The binder covers a largely hydrophobic surface of strands, helices and loops on tRNA (guanine-N(7)-)-methyltransferase from Deferribacterales. Every structure and binding outcome here comes from computation rather than experiment.

Target sequence: MEKEIIRLNIHFEEGFYTFSDQIKSQMRPLTEYTLGNFFTDDKPLNVEIGIGNGEFLCHIAEKRPDEHFIGFEVFRKIFRKAISKVQKKNLSNVKLIQYDASFFVPLLANNTVSNFYVNFPDPWPKKKHNKRRLLKPEFLKIISDKLIPGGKLFIATDHDDYAEEILINLKAVSELKPEFENYFVNELIDYYPTKYYRKFAIKNKVYFFKMVKL

The starting design, a helical minibinder of 64 residues: MTVKERLVEFLMSQKDGDPIIRAYLVIEVAKIIEEFREENPGKSDDEIVELIKELFRETFEKAK

Predicted starting complex, target first:
């Protein structure tokens, strides 16, 4: 029994899911399958992709205790810090998943997510690595499918070249309409300014995109 | 149906199972099949399916 669980590389505590850094299957996710609602109630569902140490996710979850929050982070050390932060704040409305969100998000039921947050995604600045970027049109289309009507996608980046690509890719997804006429603003009032933002925002232009599912 | 299709159908039928665990198992099912075949080279597809179903049942039960 324990060998089979170790073999699956599943470690979990209530609400915290550590899936191993074992070599992933080369098989692509079955996008035609959805797993239904992850929750049995009708509370709003919020998803952050790339939570880092969980500072942003914990802040918004603490203010909205009647909503569900799922956070994804691939890096084990930083993910463990996010777990500690959720535990210290005694947040019962947060689930954390150590896994690549690009494989999990397609499995969410369509029309179930109120808000997606993608804060400072890895820009992969070398041209040969640009294909590793998360916010490609195909993934943005998947996000749009998972959003409820009127649901929102928030993106923050401080990399000019990635921001330009994100803008182009967002324009390719007709189901998403921009909140701002020019798609982004360089300052978004009431968007929680994490340590990362505070450390780098003075020296870099930050792009805040806010998209709405039609 | 293929072994993978049978196991995904089984995972989807486990309505009481933790949905995050189910998602992970669906994503990794091809790797799990490959590992079970390597460790059980004389077993049929039917036998492999039943071994993996039992692993999935135990995994869901332990997550409760």
């Amino acid at each position: 029994m324990e060998k089979e669980i170790i073999r699956l590389n599943i470690h979990f505590e209530e609400g915290f899911y550590t899936f191993s850094d074992q070599i992933k299957s080369q098989m692509r996710p079955l996008t035609e399958y959805t797993l239904g609602n992850f929750f049995t109630d009708d509370k709003p569902l919020n998803v952050e992709i790339g939570i880092g140490n969980g500072e942003f996710l914990c802040h918004i979850a603490e203010k909205r205790p009647d909503e569900h929050f799922i956070g994804f982070e691939v890096f084990r050390k930083i993910f463990r810090k996010a777990i500690s932060k959720v535990q210290k704040k005694n947040l019962s409305n947060v689930k954390l998943i150590q896994y690549d969100a690009s494989f999990f998000v397609p499995l969410l039921a369509n029309n179930t997510v109120s808000n997606f947050y993608v804060n400072f995604p890895d820009p992969w600045p070398k041209k040969k690595h640009n294909k590793r970027r998360l916010l490609k049109p195909e993934f943005l289309k998947i996000i749009s499918d998972k959003l409820i009507p009127g649901g929102k996608l928030f993106i923050a980046t401080d990399h000019d070249d990635y921001a330009e690509e994100i803008l182009i890719n967002l324009k390719a997804v007709s189901e998403l309409k921009p909140e701002f006429e020019n798609y982004f603003v360089n300052e978004l009032i009431d968007y929680y300014p994490t340590k990362y933002y505070r450390k780098f925002a003075i020296k870099n232009k930050v792009y805040f995109f806010k998209m709405v599912k039609l | 149906m293929t072994v993978k299709e049978r196991l995904v159908e089984f995972l989807m039928s486990q309505k009481d199972g933790d949905p995050i665990i189910r998602a992970y198992l669906v994503i990794e099912v091809a790797k799990i099949i490959e590992e079970f075949r390597e460790e059980n080279p004389g077993k049929s597809d039917d036998e492999i399916v039943e071994l993996i179903k039992e692993l999935f049942r135990e995994t869901f039960e332990k997550a409760k």

Each design is compared with its parent, the best design so far.

## Design 1

Problem: What does I20L do in the binder's second helix?

Solution: Computed binding goes down. Ile20 sits among the target's Tyr17, Phe19, Phe38, Lys95, Ile97 and Phe104. Leucine, equally hydrophobic but differently branched, loses Phe19, suggesting that shape matters here.

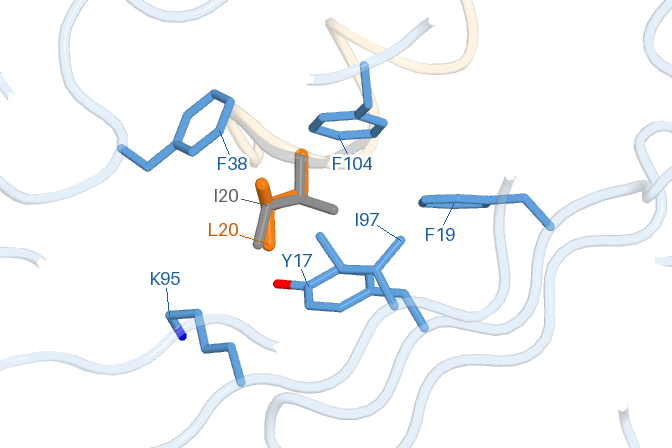
I20L, old side chain gray and new orange, with target residues including Tyr17, Phe19 and Phe38 in blue. In every panel, a dashed line is a polar contact in that particular model; the text counts only contacts that most of the models share.

## Design 2

Problem: How does L55F, in the third helix, fare?

Solution: It lowers computed binding. Either side chain touches target Leu8, but binder Thr59 loses that contact, and binder Tyr24 loses its hydrogen bond to Leu8's backbone. The ring may crowd the area.

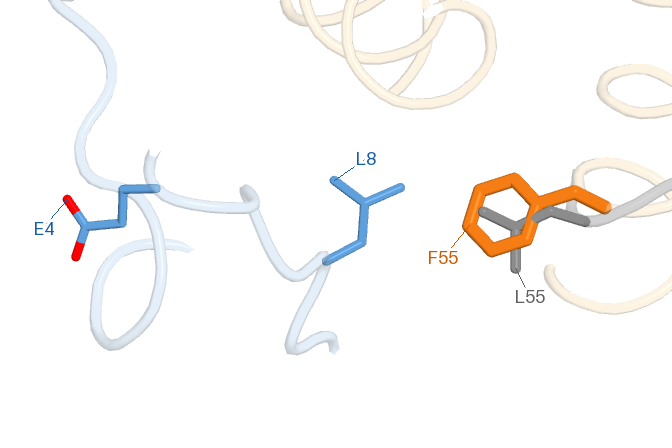
L55F beside target Glu4 and Leu8.

## Design 3

Problem: What happens when I20W introduces a large aromatic side chain?

Solution: Computed binding drops. Tryptophan reaches the target's Phe39 and Ile70 but, like leucine, gives up Phe19. Extra reach apparently cannot replace isoleucine's fit.

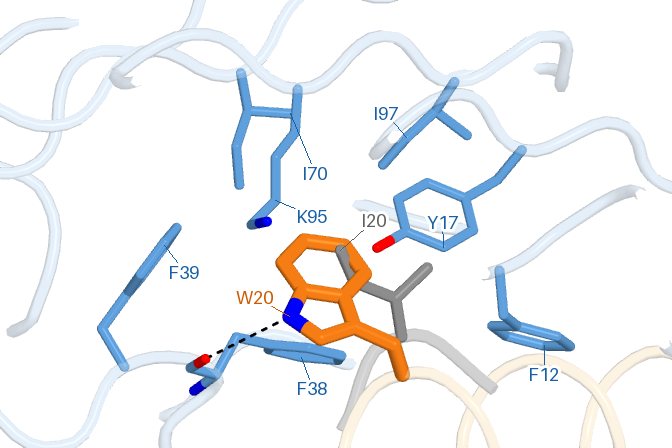
I20W among target Tyr17, Phe38, Phe39 and Ile70.

## Design 4

Problem: Does K31T, in the second helix, make a difference?

Solution: Computed binding holds about level, and the parent stays. Lysine only grazes target Gln22, and threonine only grazes target Ser25, so probably neither contributes much.

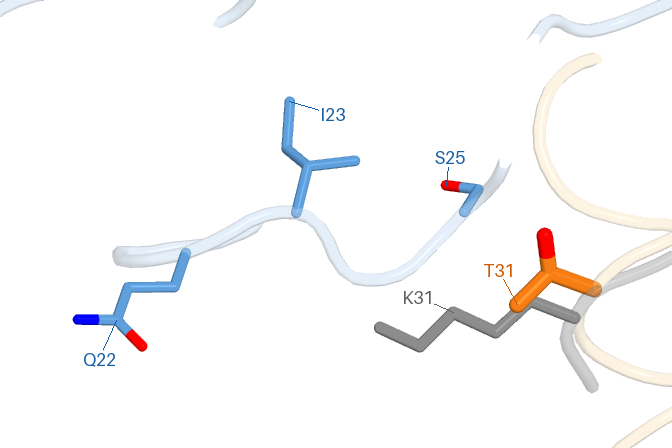
K31T near target Gln22, Ile23 and Ser25.

## Design 5

Problem: What follows from F36W, farther along that helix?

Solution: Computed binding goes up sharply, and this becomes the parent. Phe36 rests against target Arg7, whereas tryptophan has no stable partner. Binder Val26 gains target Leu35 and Leu107, binder Ala63 slips from target Phe12, and binder Glu28 approaches the like-charged target Asp21. These mixed changes do not readily explain the gain.

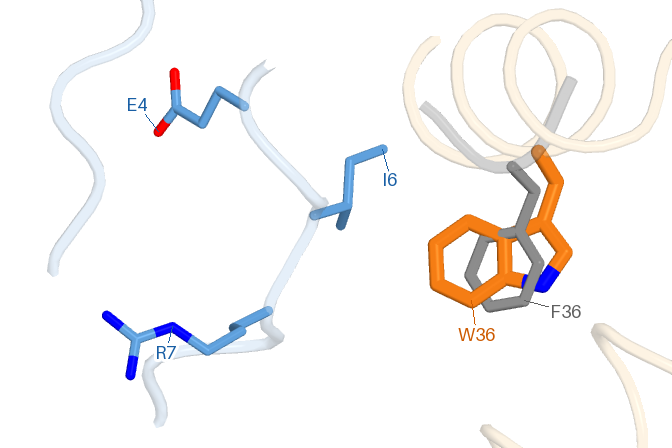
F36W with target Glu4, Ile6 and Arg7.

## Design 6

Problem: How does D18A/I21V/Y24F/K31W compare with the parent?

Solution: Computed binding falls steeply, and the binder cannot be placed reliably. In the parent, Asp18 hydrogen-bonds to target Tyr17, Ile21 leans on that ring, and Tyr24 meets target Ile10, Phe19 and Tyr99; Lys31 has no lasting contact. Alanine cannot make that side-chain bond, a plausible cost, though no substitution is isolated.

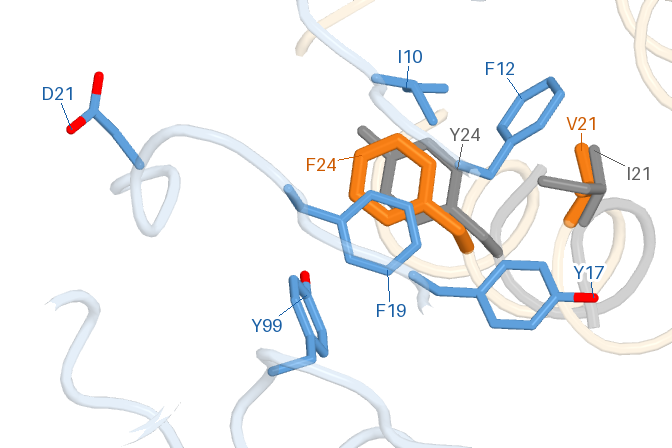
Y24F and I21V with target Ile10, Tyr17, Phe19 and Tyr99.

## Design 7

Problem: What is the effect of D18L/I20F/W36L/A63M?

Solution: Computed binding goes far down. Leu18 loses the hydrogen bond to target Tyr17, and Phe20 trades target Phe19 and Phe104 for Phe39 and Ile70. Leu36, replacing the tryptophan, just brushes target Arg7. Met63 adds contacts with target Lys3, Ile5 and Phe12, apparently too little to compensate.

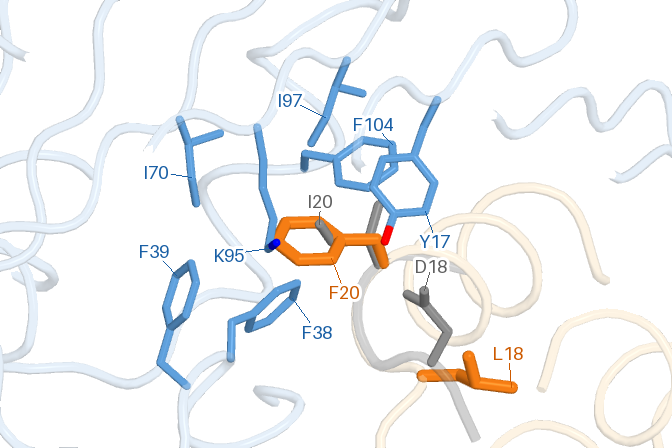
I20F and D18L with target Tyr17, Phe38, Phe39 and Ile70.

## Design 8

Problem: What does K31P do to the interface?

Solution: A large drop in computed binding follows. Unlike lysine, proline touches target Met27, but the binder shifts, separating its Val26 from target Leu35 and its Ile32 from target Leu8. Lacking a backbone amide hydrogen, proline may distort the helix here.

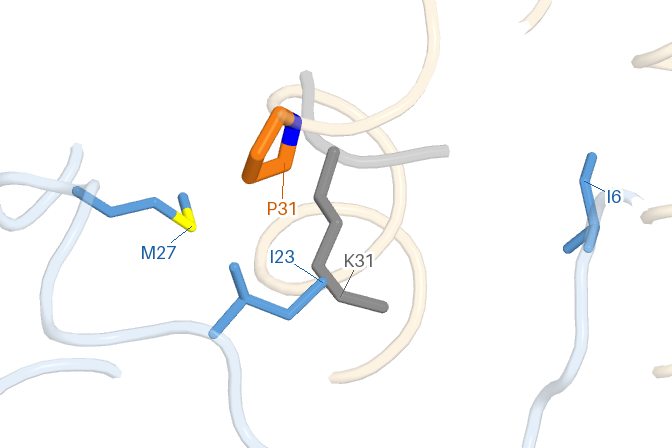
K31P near target Ile6, Ile23 and Met27.

## Design 9

Problem: Where does Y24L/I32L/E35F/A63L lead?

Solution: Computed binding declines. The binder moves: Leu24 adds target Tyr17, Ile97 and Phe104, Leu32 leaves target Leu8 for Ile6 and Ile23, and Leu63 meets target Ile10. Position 35 stays unengaged. Binder Ile20 loses target Phe19, so the new packing may come at the expense of the original fit.

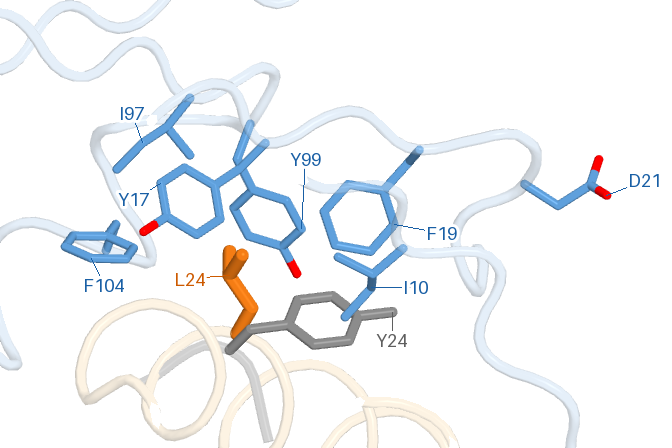
Y24L among target Ile10, Phe19, Tyr99 and Phe104.

## Design 10

Problem: How does the binder respond to D18E/I20L/E28D/E38R?

Solution: Computed binding plunges, leaving no dependable model of the complex. The parent's Asp18 and Glu28 hydrogen-bond to target Tyr17 and Tyr99, respectively, and changing their lengths could disturb both bonds. I20L is already unfavorable alone, while Glu38 has no steady contact to lose. Their separate shares are unknown.

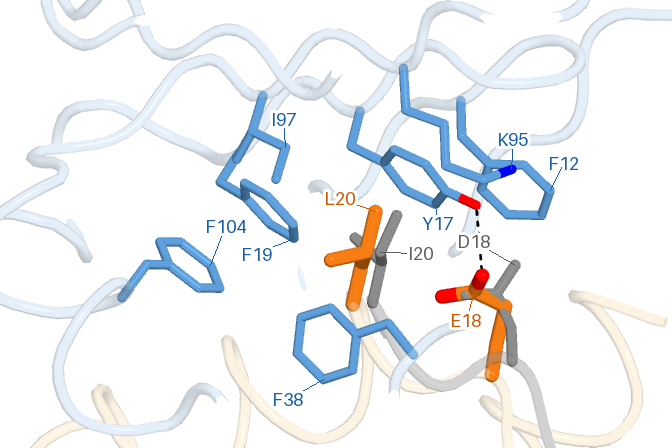
I20L and D18E with target Tyr17, Phe19 and Phe38.

## Design 11

Problem: What does Y24I do alone?

Solution: It sends computed binding down sharply. Isoleucine keeps tyrosine's target partners, Ile10, Phe19 and Tyr99, and adds Phe104. However, the binder repositions, its Ile20 losing target Phe19 and its Ile27 losing Phe104. The flat tyrosine ring may help align the helix.

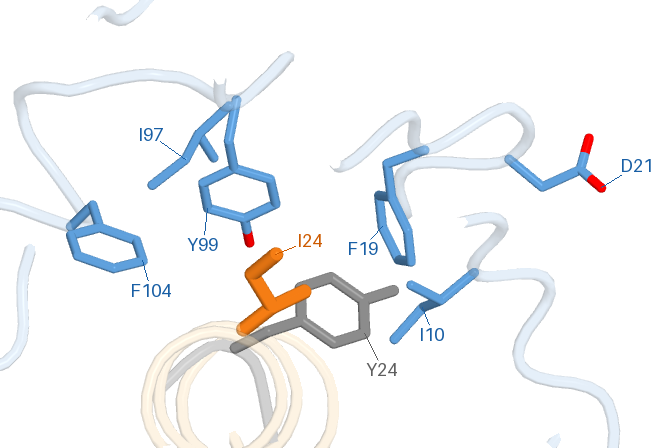
Y24I with target Ile10, Phe19, Tyr99 and Phe104.

## Design 12

Problem: What about D18I, in the loop before the second helix?

Solution: Computed binding falls a long way, with no trustworthy placement of the binder. Isoleucine's side chain cannot reproduce aspartate's hydrogen bond to target Tyr17, suggesting that this polar contact is an anchor.

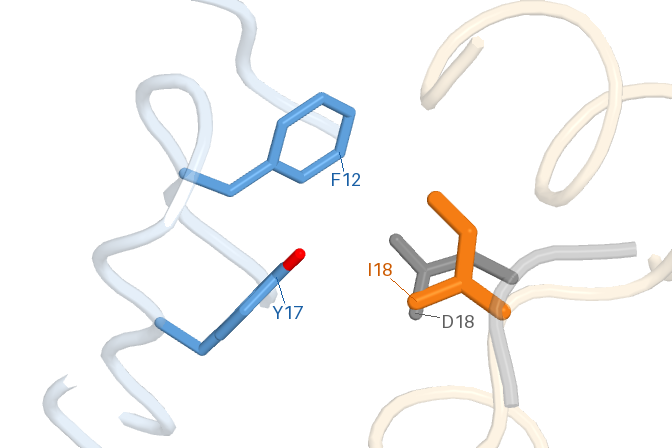
D18I beside target Phe12 and Tyr17.

## Design 13

Problem: What happens when E28K reverses a charge in the second helix?

Solution: Computed binding goes up, and the substitution joins F36W in the parent. Glutamate hydrogen-bonds to target Tyr99 but lies near the negative target Asp21. Lysine gives up that bond and forms a salt bridge with Asp21, probably turning repulsion into attraction.

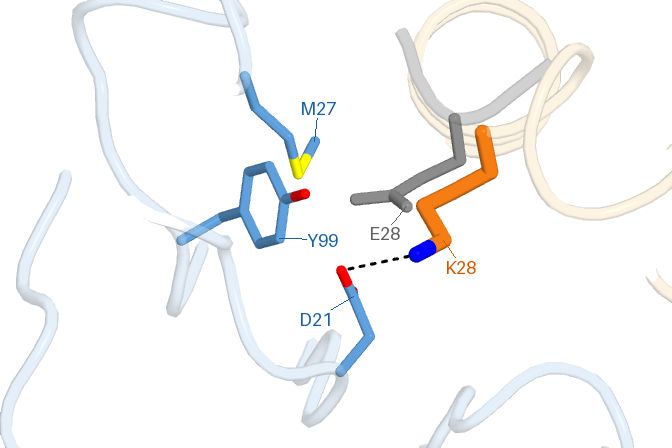
E28K with target Asp21, Met27 and Tyr99.

## Design 14

Problem: How does A30P/R57K/F60L/K62A perform?

Solution: Computed binding rises, and all four substitutions carry forward. Pro30 makes a new contact with target Leu30. Ala62 nestles against target Ile5, replacing Lys62's hydrogen bonds to target Lys3 and Glu4. Binder positions 57 and 60 remain without steady contacts. Added hydrophobic packing may explain the gain, but no single substitution can be credited.

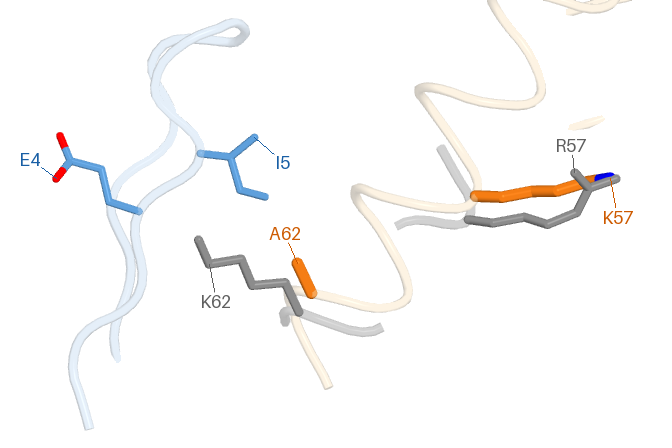
K62A and R57K with target Glu4 and Ile5.

## Design 15

Problem: What comes of R22K, early in the second helix?

Solution: Computed binding is essentially unchanged, so the parent is kept. Both positive side chains merely skim target Leu35.

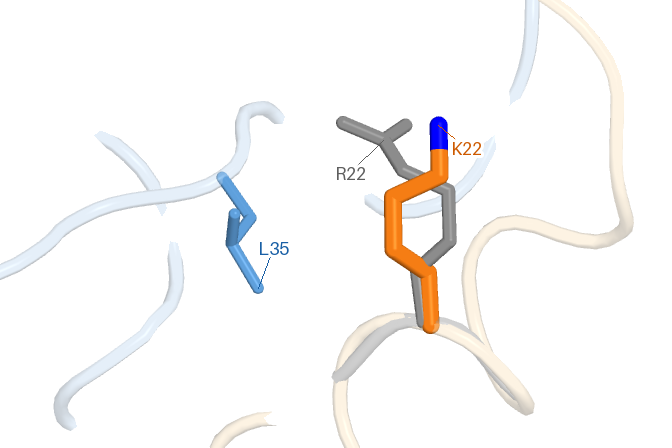
R22K beside target Leu35.

## What the target wants

The best design is design 14, carrying E28K/A30P/F36W/R57K/F60L/K62A, with computed binding far above the start.

Its sequence: MTVKERLVEFLMSQKDGDPIIRAYLVIKVPKIIEEWREENPGKSDDEIVELIKELFKETLEAAK

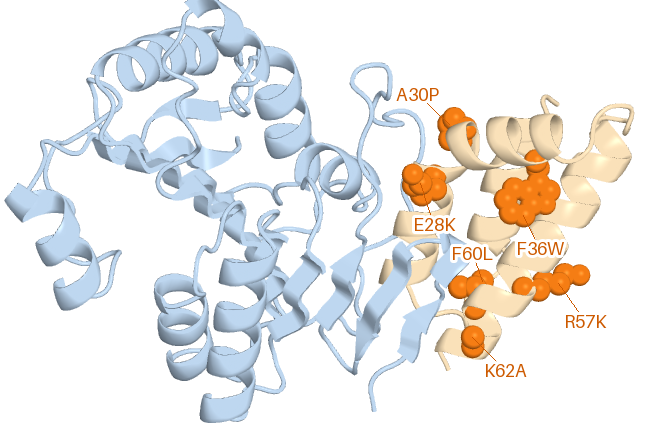
The final complex, target pale blue and binder pale orange, with side chains that differ from the start as orange spheres.

The predictions favor a hydrophobic second helix, with the binder's Ile20, Ile21, Tyr24 and Ile27 covering the target's aromatic patch around Tyr17, Phe19, Tyr99 and Phe104. On the binder, they prefer aspartate at 18 for its hydrogen bond, isoleucine at 20, tyrosine at 24 and a positive side chain at 28, facing target Asp21. Tryptophan is favored at 36 and lies against target Arg7 in the final model, though its benefit remains unexplained.

They disfavor replacing binder Asp18, leucine or aromatics at 20, aliphatic residues at 24 and phenylalanine at 55. Proline depends on position: it is costly at 31 but part of a favorable combination at 30. Extra contacts that come with a shifted binder do not raise predicted binding in these designs.